The target is the arginine biosynthesis bifunctional protein ArgJ from Alphaproteobacteria, or possibly one domain of it.

Target sequence: MLNLAKQIVCDGEGAQKLIQVNVTGANSKKSAHKIGLAIANSPLVKTAIAGGDANWGRVVMAVGKSGEKANPDKISVCFGKTTIAEKGAVVEGYDEAPVTEHLQGREIHITVDVGLGNGKSTVWTCDLTHGYIEINADYRS

Starting minibinder sequence: EKFSYEHALKLKLFLEEKLGIKVKARAYPTRVLYEDELYELSIFVFEGEYRGKEFVIEVEEYHNVYVYVSSEEIKKELERLVKEFLEQEGLPQ

Folding the sequences together gives this model.
């Protein structure tokens, strides 16, 4: 069931990476879900993932766009098993090698702890390396 | 009414005319899986450089707008222009 649903999310030849977004520490499950959707639907996050870039700043920006209560000074961000940022700042001396290796894989895990409560939610999406459409006035009538 | 590909072309041209710049516009169709339910939507992204600052504007199908630029003055100007456009097109905000 879940594996088939994950294949449907990344449906299409050349699909790049499955992205699992785990949100914890929100004020409610509903709040965690809205935050997870904002991260999963962020083109800035998706393009960073496609390029192998552990861009925790874009993840925090997506939390902000969710409209949910969040304090940037309490947020932590993990890629795979490695916490890259916490309390609003990069973790000094984090081990970059596991993060780089994780981002080269086909299944990416982003975990965000909002630090406010016990609400949590998980959503899945896929990167958009090949999934955009250029909007261009040059198409001739 | 959803923000469409046609609205995105119009917004691109509106921004180019109002700001005197080139704007790149892209649609990102997305799929999200939550509790075994599949959600599909498009996110429209507009990129350019205005007064020496690069910006990104995201517009969701149900008209949420997000502007990313390092200048608060430019951010407010872009937000105002997009809001004006959406109002002219009769799209709820």
């Amino acid at each position: 069931m879940l594996n088939l649903a994950k294949q449907i999310v990344c449906d299409g030849e050349g699909a790049q990476k499955l992205i699992q977004v785990n949100v914890t520490g929100a004020n409610s499950k509903k709040s965690a879900h809205k935050i997870g959707l904002a991260i999963a639907n962020s083109p800035l996050v998706k393009t960073a993932i496609a390029g192998g870039d552990a861009n925790w700043g874009r993840v925090v920006m997506a939390v902000g766009k969710s409209g949910e209560k969040a304090n940037p000074d309490k947020i932590s961000v993990c890629f795979g098993k490695t916490t890259i940022a916490e309390k609003g700042a990069v973790v000094e001396g984090y081990d970059e090698a596991p993060v780089t290796e994780h981002l080269q894989g086909r299944e990416i895990h982003i975990t965000v702890d909002v630090g406010l409560g016990n609400g949590k939610s998980t959503v899945w999406t896929c990167d958009l390396t090949h999934g955009y459409i250029e909007i261009n006035a040059d198409y001739r009538s | 009414e959803k923000f469409s590909y046609e609205h995105a072309l119009k917004l691109k041209l509106f921004l180019e005319e109002k700001l005197g710049i080139k704007v790149k516009a892209r649609a990102y169709p997305t799929r999200v899986l939550y509790e075994d339910e599949l959600y599909e939507l498009s996110i429209f992204v507009f990129e350019g450089e205005y007064r020496g600052k690069e910006f990104v504007i995201e517009v969701e199908e149900y008209h949420n707008v997000y502007v990313y630029v390092s200048s608060e003055e430019i951010k407010k100007e872009l937000e105002r222009l997009v809001k004006e456009f959406l109002e002219q097109e009769g799209l709820p905000q």

All structures and binding effects here are model predictions, and experiments might show otherwise.

## Variant 1

The L33Y+E58Q variant is predicted to bind far more weakly than the starting binder, our first working design. The binder's Leu33 packs on the target's Ala5 and Trp124, while its Glu58 forms a salt bridge with the target's Lys65. Tyrosine may crowd the first site and glutamine removes the charge from the second, but no reliable pose emerges to show which matters.

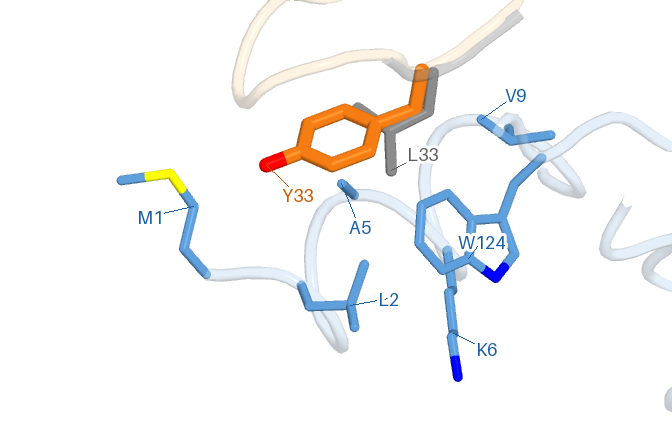
L33Y near the target's Ala5, Val9 and Trp124, with the old side chain gray, the new one orange and target residues blue. Only one of the repeated predictions is pictured each time, with dashes for its possible hydrogen bonds; the description keeps to bonds found in a majority of the models.

## Variant 2

For Y5R, the model expects binding to hold. Tyr5, in the binder's first helix, rests on the target's Ile133. Arginine keeps that contact and reaches Ile135, so its long aliphatic stem may substitute for the ring. The working design stays unchanged.

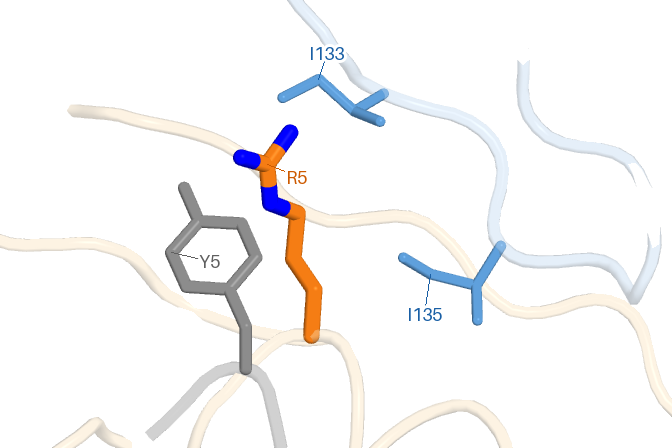
Y5R beside the target's Ile133 and Ile135.

## Variant 3

Judged against the working design, A27Q+E35W lowers predicted binding. The binder's Ala27 makes a backbone hydrogen bond with the target's Ile133, and its Glu35 pairs with the target's Lys29. A larger side chain could disturb the backbone pairing, and tryptophan cannot form a salt bridge, though the variant's placement is too uncertain to confirm either effect.

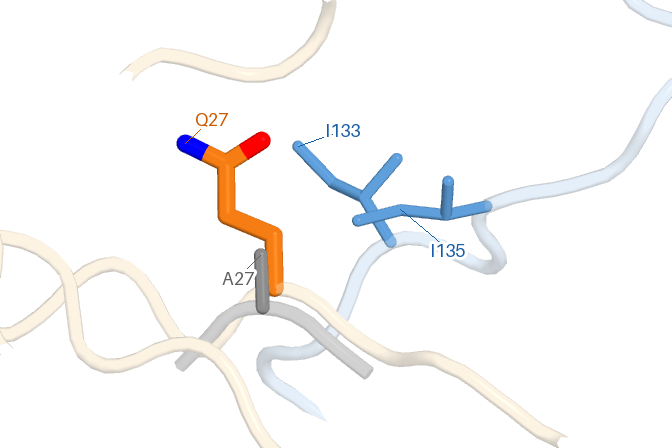
A27Q beside the target's Ile133 and Ile135.

## Variant 4

Tested alone, E58Q should come out behind the working design, according to the model. The binder's Glu58 lies against the target's Pro43 and pairs with Lys65, whereas the glutamine variant has no dependable pose. The two side chains are nearly the same size, which suggests that the charge matters. The larger loss in variant 1 implies an added cost from Tyr33.

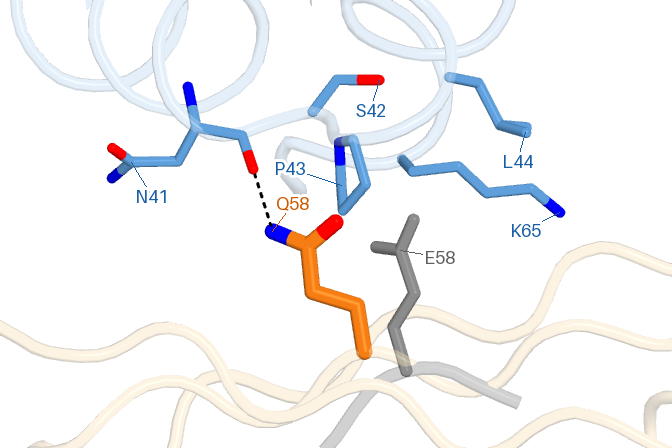
E58Q near the target's Pro43 and Lys65.

## Variant 5

With Y5K+A25L+Y28W+E60R, the binder is expected to bind much less avidly, and cannot be placed with confidence. In the working design, Ala25 sits against the target's Ile135 and Tyr28 against its Pro43, Leu128 and Tyr132, so larger residues may not fit. Arg60 could also repel the target's Lys65, and Lys5 replaces a ring that packs on its Ile133. No single mutation can be blamed.

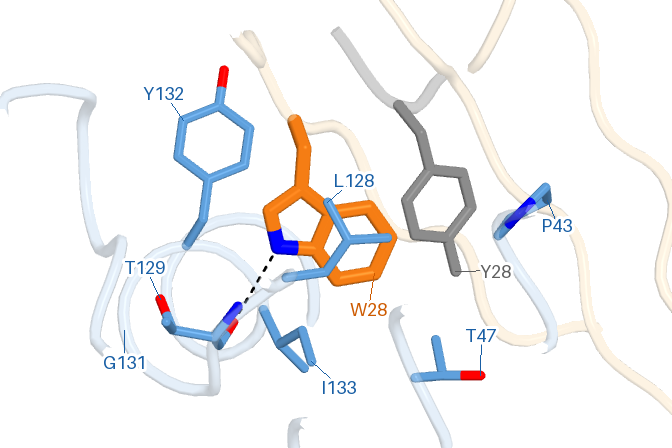
Y28W among target residues including Pro43, Leu128 and Tyr132.

## Variant 6

The T30M+V56P variant is predicted to bind more tightly. In the binder's first strand, Thr30 hydrogen-bonds to the target's Asn41 and touches Lys46. Methionine gives up the hydrogen bond but packs on Asn41, Pro43, Lys46 and Leu128. In the third strand, Pro56 meets the target's Leu44, where valine made no steady contact. Either addition of nonpolar packing could explain the gain, and both enter the working design.

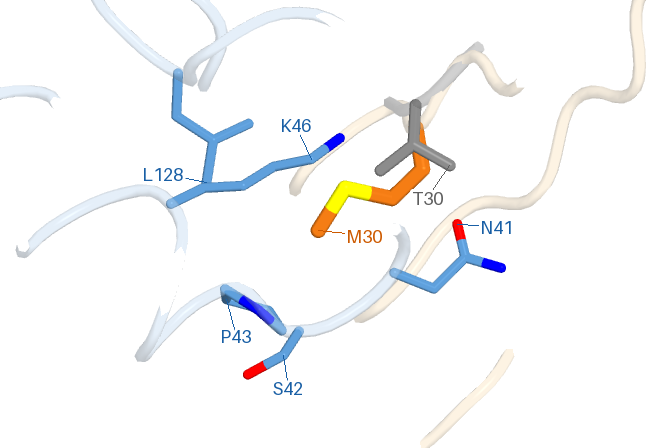
T30M among the target's Asn41, Pro43, Lys46 and Leu128.

## Variant 7

For R26I+L33I, the model expects binding to stay about level. The binder's Ile26 packs on the target's Tyr132, as arginine did. Ile33 preserves leucine's contacts with the target's Ala5, Val9 and Trp124, including the backbone hydrogen bond. Both positions seem to tolerate isoleucine, but neither mutation is kept.

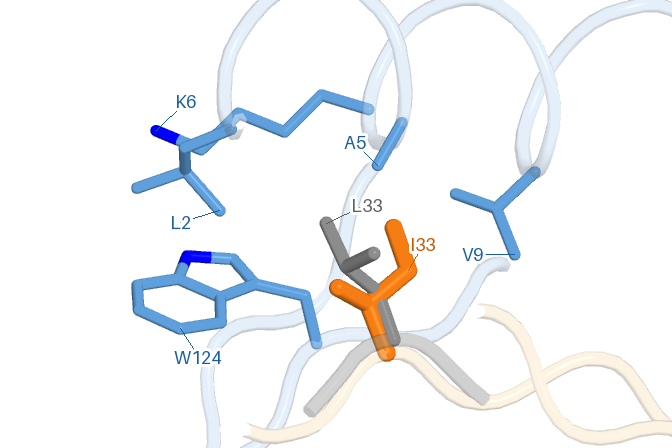
L33I against the target's Ala5, Val9 and Trp124.

## Variant 8

Relative to the working design, A8K+R31Q+V32F+I43E sharply diminishes predicted binding and leaves the pose unresolved. The binder's Val32 normally nestles among the target's Leu37, Ala40 and Val123, where phenylalanine may be too large. Gln31 may lose arginine's hydrogen bond to the target's Ile8 backbone. Lys8 and Glu43 bring charges toward the target's nonpolar Ile135 and Pro43, respectively. Any of these could contribute.

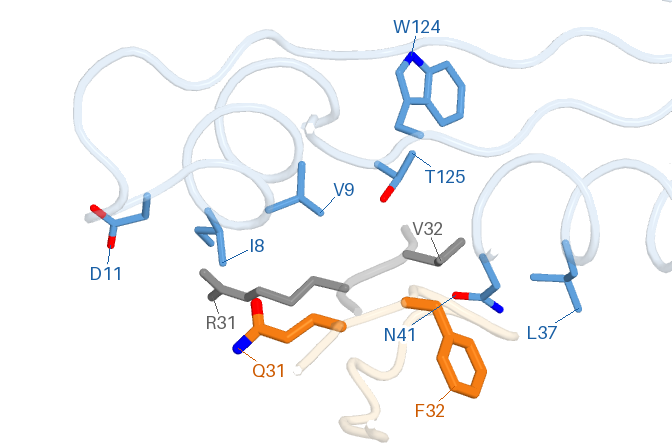
V32F and R31Q, with the variant laid onto the earlier design's pose, near the target's Ile8, Val9, Leu37 and Thr125.

## Variant 9

If tested, Y28F+E58D is expected to fall far behind the working design. Phenylalanine retains the ring that packs on the target's Pro43, Leu128 and Tyr132. Aspartate retains the charge of the binder's Glu58 but may be too short to reach the target's Lys65. Variant 4 makes position 58 the likelier cause, although there is no trustworthy pose to inspect.

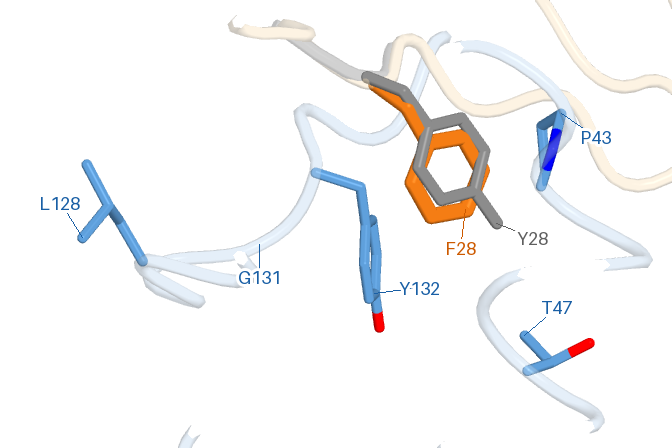
Y28F near the target's Pro43, Leu128 and Tyr132.

## Variant 10

With L38I, the binder may well bind more avidly, the model suggests. Leu38, in the binder's second strand, touches only the target's Val9, while isoleucine reaches both Ile8 and Val9. Moving the branch point appears to fit this helical surface better, and β-branched residues also suit strands. Ile38 joins the working design.

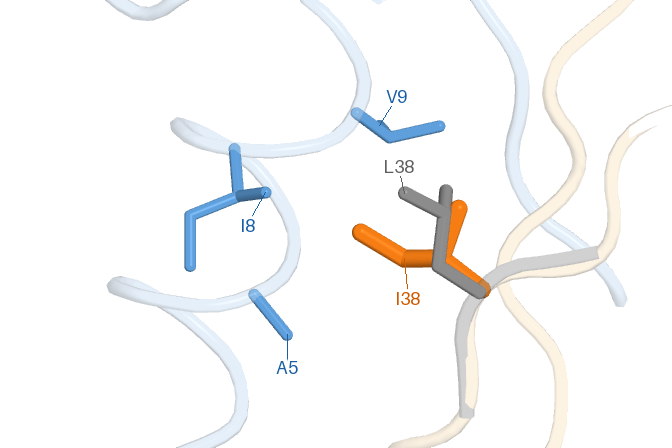
L38I against the target's Ile8 and Val9.

## Variant 11

The Y28F+V32A+L33V+L41K variant is predicted to bind more weakly than the working design. The binder's Phe28 adds a contact with the target's Thr47, and Lys41 settles against its Asn41. However, Ala32 only grazes the pocket that valine filled, and Val33 loses leucine's packing on the target's Lys6 and Trp124. Shrinking these two neighbors probably outweighs the new contacts.

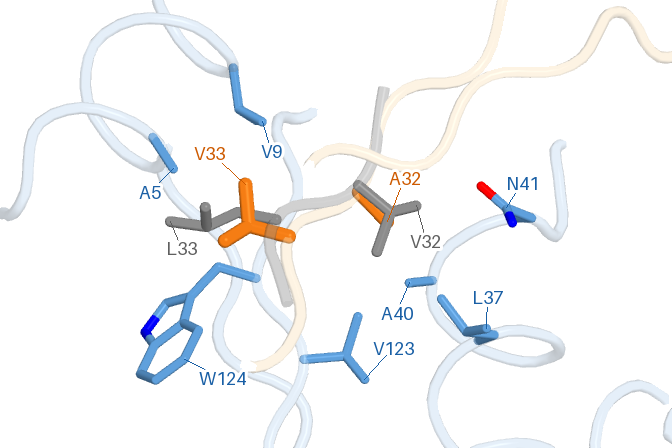
L33V and V32A near the target's Leu37, Ala40, Val123 and Trp124.

## Variant 12

For E1G+Y5R+Y28F+S42N, the model expects binding to rise. The binder's Arg5 keeps the contact with the target's Ile133, adds Ile135, and both packs on and hydrogen-bonds to Tyr139. Phe28 adds the target's Thr47 to tyrosine's contacts, while binder positions 1 and 42 make no steady contact before or after. Y5R alone was neutral earlier, and the credit here cannot be divided. All four mutations are carried forward.

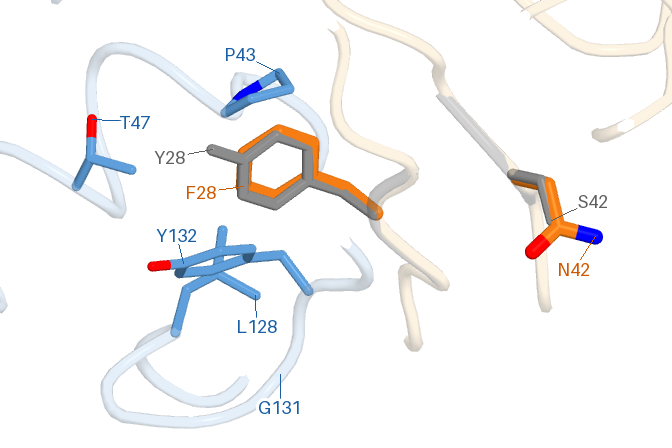
Y28F and S42N, shown with the target's Pro43, Thr47, Leu128 and Tyr132.

## Variant 13

Judged against the working design, V32G+E60F greatly reduces predicted binding. Glycine abandons valine's packing on the target's Leu37, Ala40 and Val123, and may loosen the binder's strand. Phe60 merely brushes the target's Lys65, with which Glu60 forms a salt bridge in the working design. Both losses are plausible causes, and new contacts from the binder's Tyr39 do not make up for them.

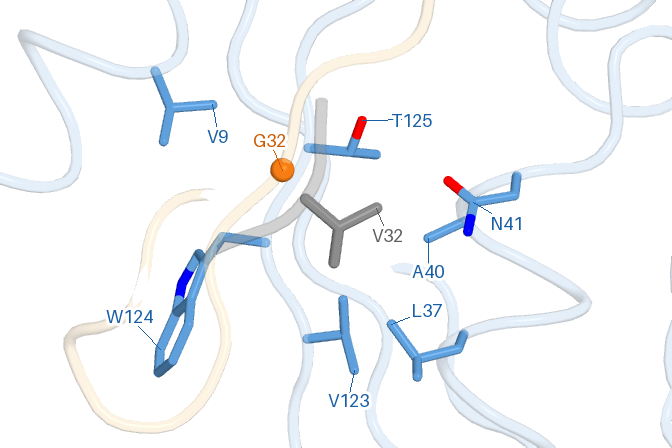
V32G near the target's Leu37, Ala40 and Val123.

## Variant 14

In the model, Y68F+E79R comes out about level with the working design. Tyr68, in the binder's fourth strand, packs on the target's Leu44 and Met61, and phenylalanine keeps both while adding Lys65. Neither residue at binder position 79 steadily touches the target. The tyrosine hydroxyl looks dispensable, but the pair is not adopted.

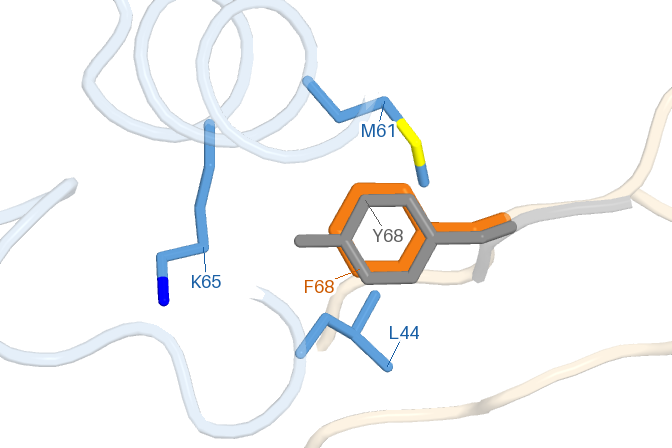
Y68F against the target's Leu44, Met61 and Lys65.

## Variant 15

With H63G+Y68F, the binder is expected to bind more avidly. Its Phe68 again covers the target's Leu44, Met61 and Lys65, while neither His63 nor Gly63 makes steady contact. The contacts therefore do not explain the difference from variant 14. Glycine might ease the binder's local backbone geometry, or Arg79 might have masked a benefit. Both mutations enter the working design.

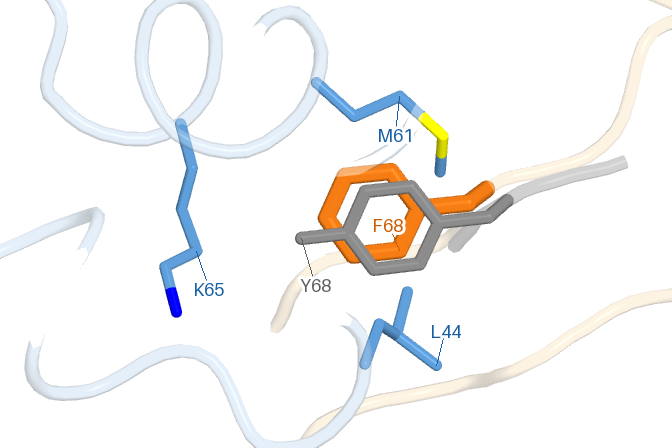
Y68F with the target's Leu44, Met61 and Lys65.

## Variant 16

The R26Y variant and the working design are predicted to bind about equally. At binder position 26, tyrosine packs on the target's Tyr132 and Glu134 just as arginine does. Together with variant 7, this suggests that the site needs no positive charge. Arg26 stays.

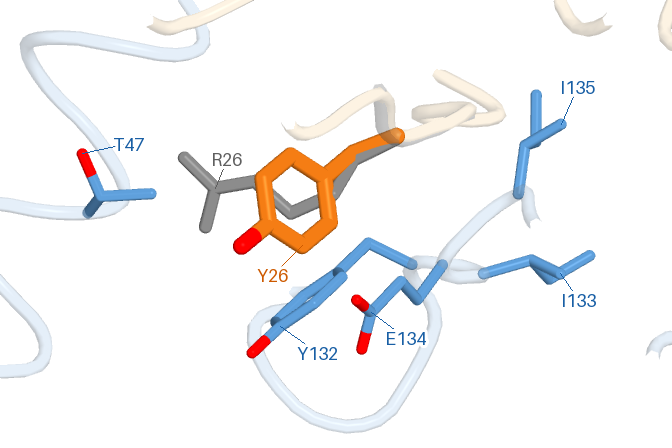
R26Y beside the target's Tyr132 and Glu134.

## Variant 17

For L33G+E58Y, the model expects binding to fall steeply. The binder's Gly33 keeps the backbone hydrogen bond with the target's Trp124 but loses all of leucine's packing. Tyr58 still touches the target's Pro43 but forfeits the salt bridge to Lys65. The binder's Phe28 also slips off Pro43 and Thr47, suggesting wider disruption. The variant is discarded.

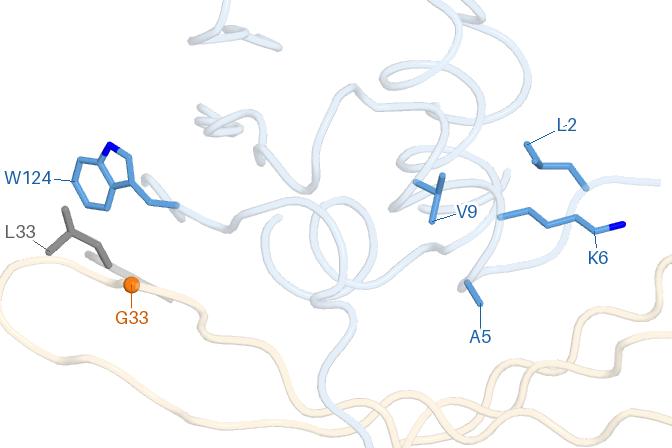
L33G near the target's Ala5, Lys6, Val9 and Trp124.

## The resulting design

The best design is variant 15, which carries E1G+Y5R+Y28F+T30M+L38I+S42N+V56P+H63G+Y68F. It has a confidently modelled interface and is predicted to bind far better than the starting binder.

Final sequence: GKFSREHALKLKLFLEEKLGIKVKARAFPMRVLYEDEIYELNIFVFEGEYRGKEFPIEVEEYGNVYVFVSSEEIKKELERLVKEFLEQEGLPQ

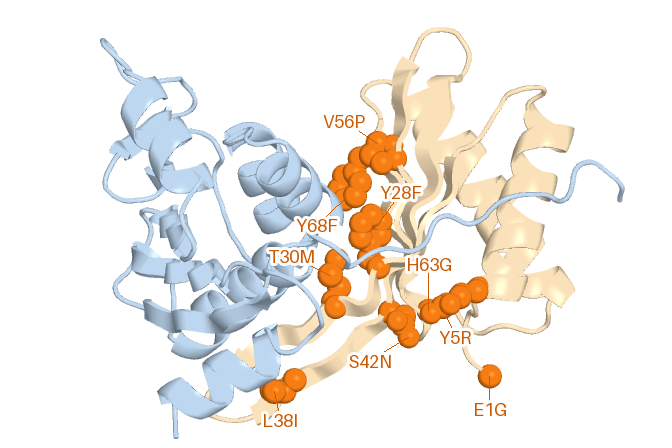
The final complex, with the target pale blue, the binder pale orange and side chains that differ from the start as orange spheres.

The predictions favor a binder whose first strand makes backbone hydrogen bonds from positions 25, 27, 31 and 33 to the target's Ile135, Ile133, Thr125 and Trp124. Along that strand, they favor alanine at 25 and 27, phenylalanine or tyrosine at 28, arginine at 31, valine at 32, and leucine or isoleucine at 33. Positions 5 and 26 are more permissive.

Around the strand, the favored design uses nonpolar side chains: Ile38 on the target's Ile8 and Val9, Met30 on its Pro43 and Leu128, and Pro56 and Phe68 on its Leu44. Of these, only Ile38 shows a predicted gain on its own. The binder's Glu58 pairs with the target's Lys65, and every replacement tried accompanies weaker predicted binding.

The predictions thus argue against replacing Glu58. Less certainly, because the mutations came in groups, they also argue against shrinking positions 32 and 33, placing aromatic rings there, enlarging the two alanines, or removing the acidic side chains at 35 and 60.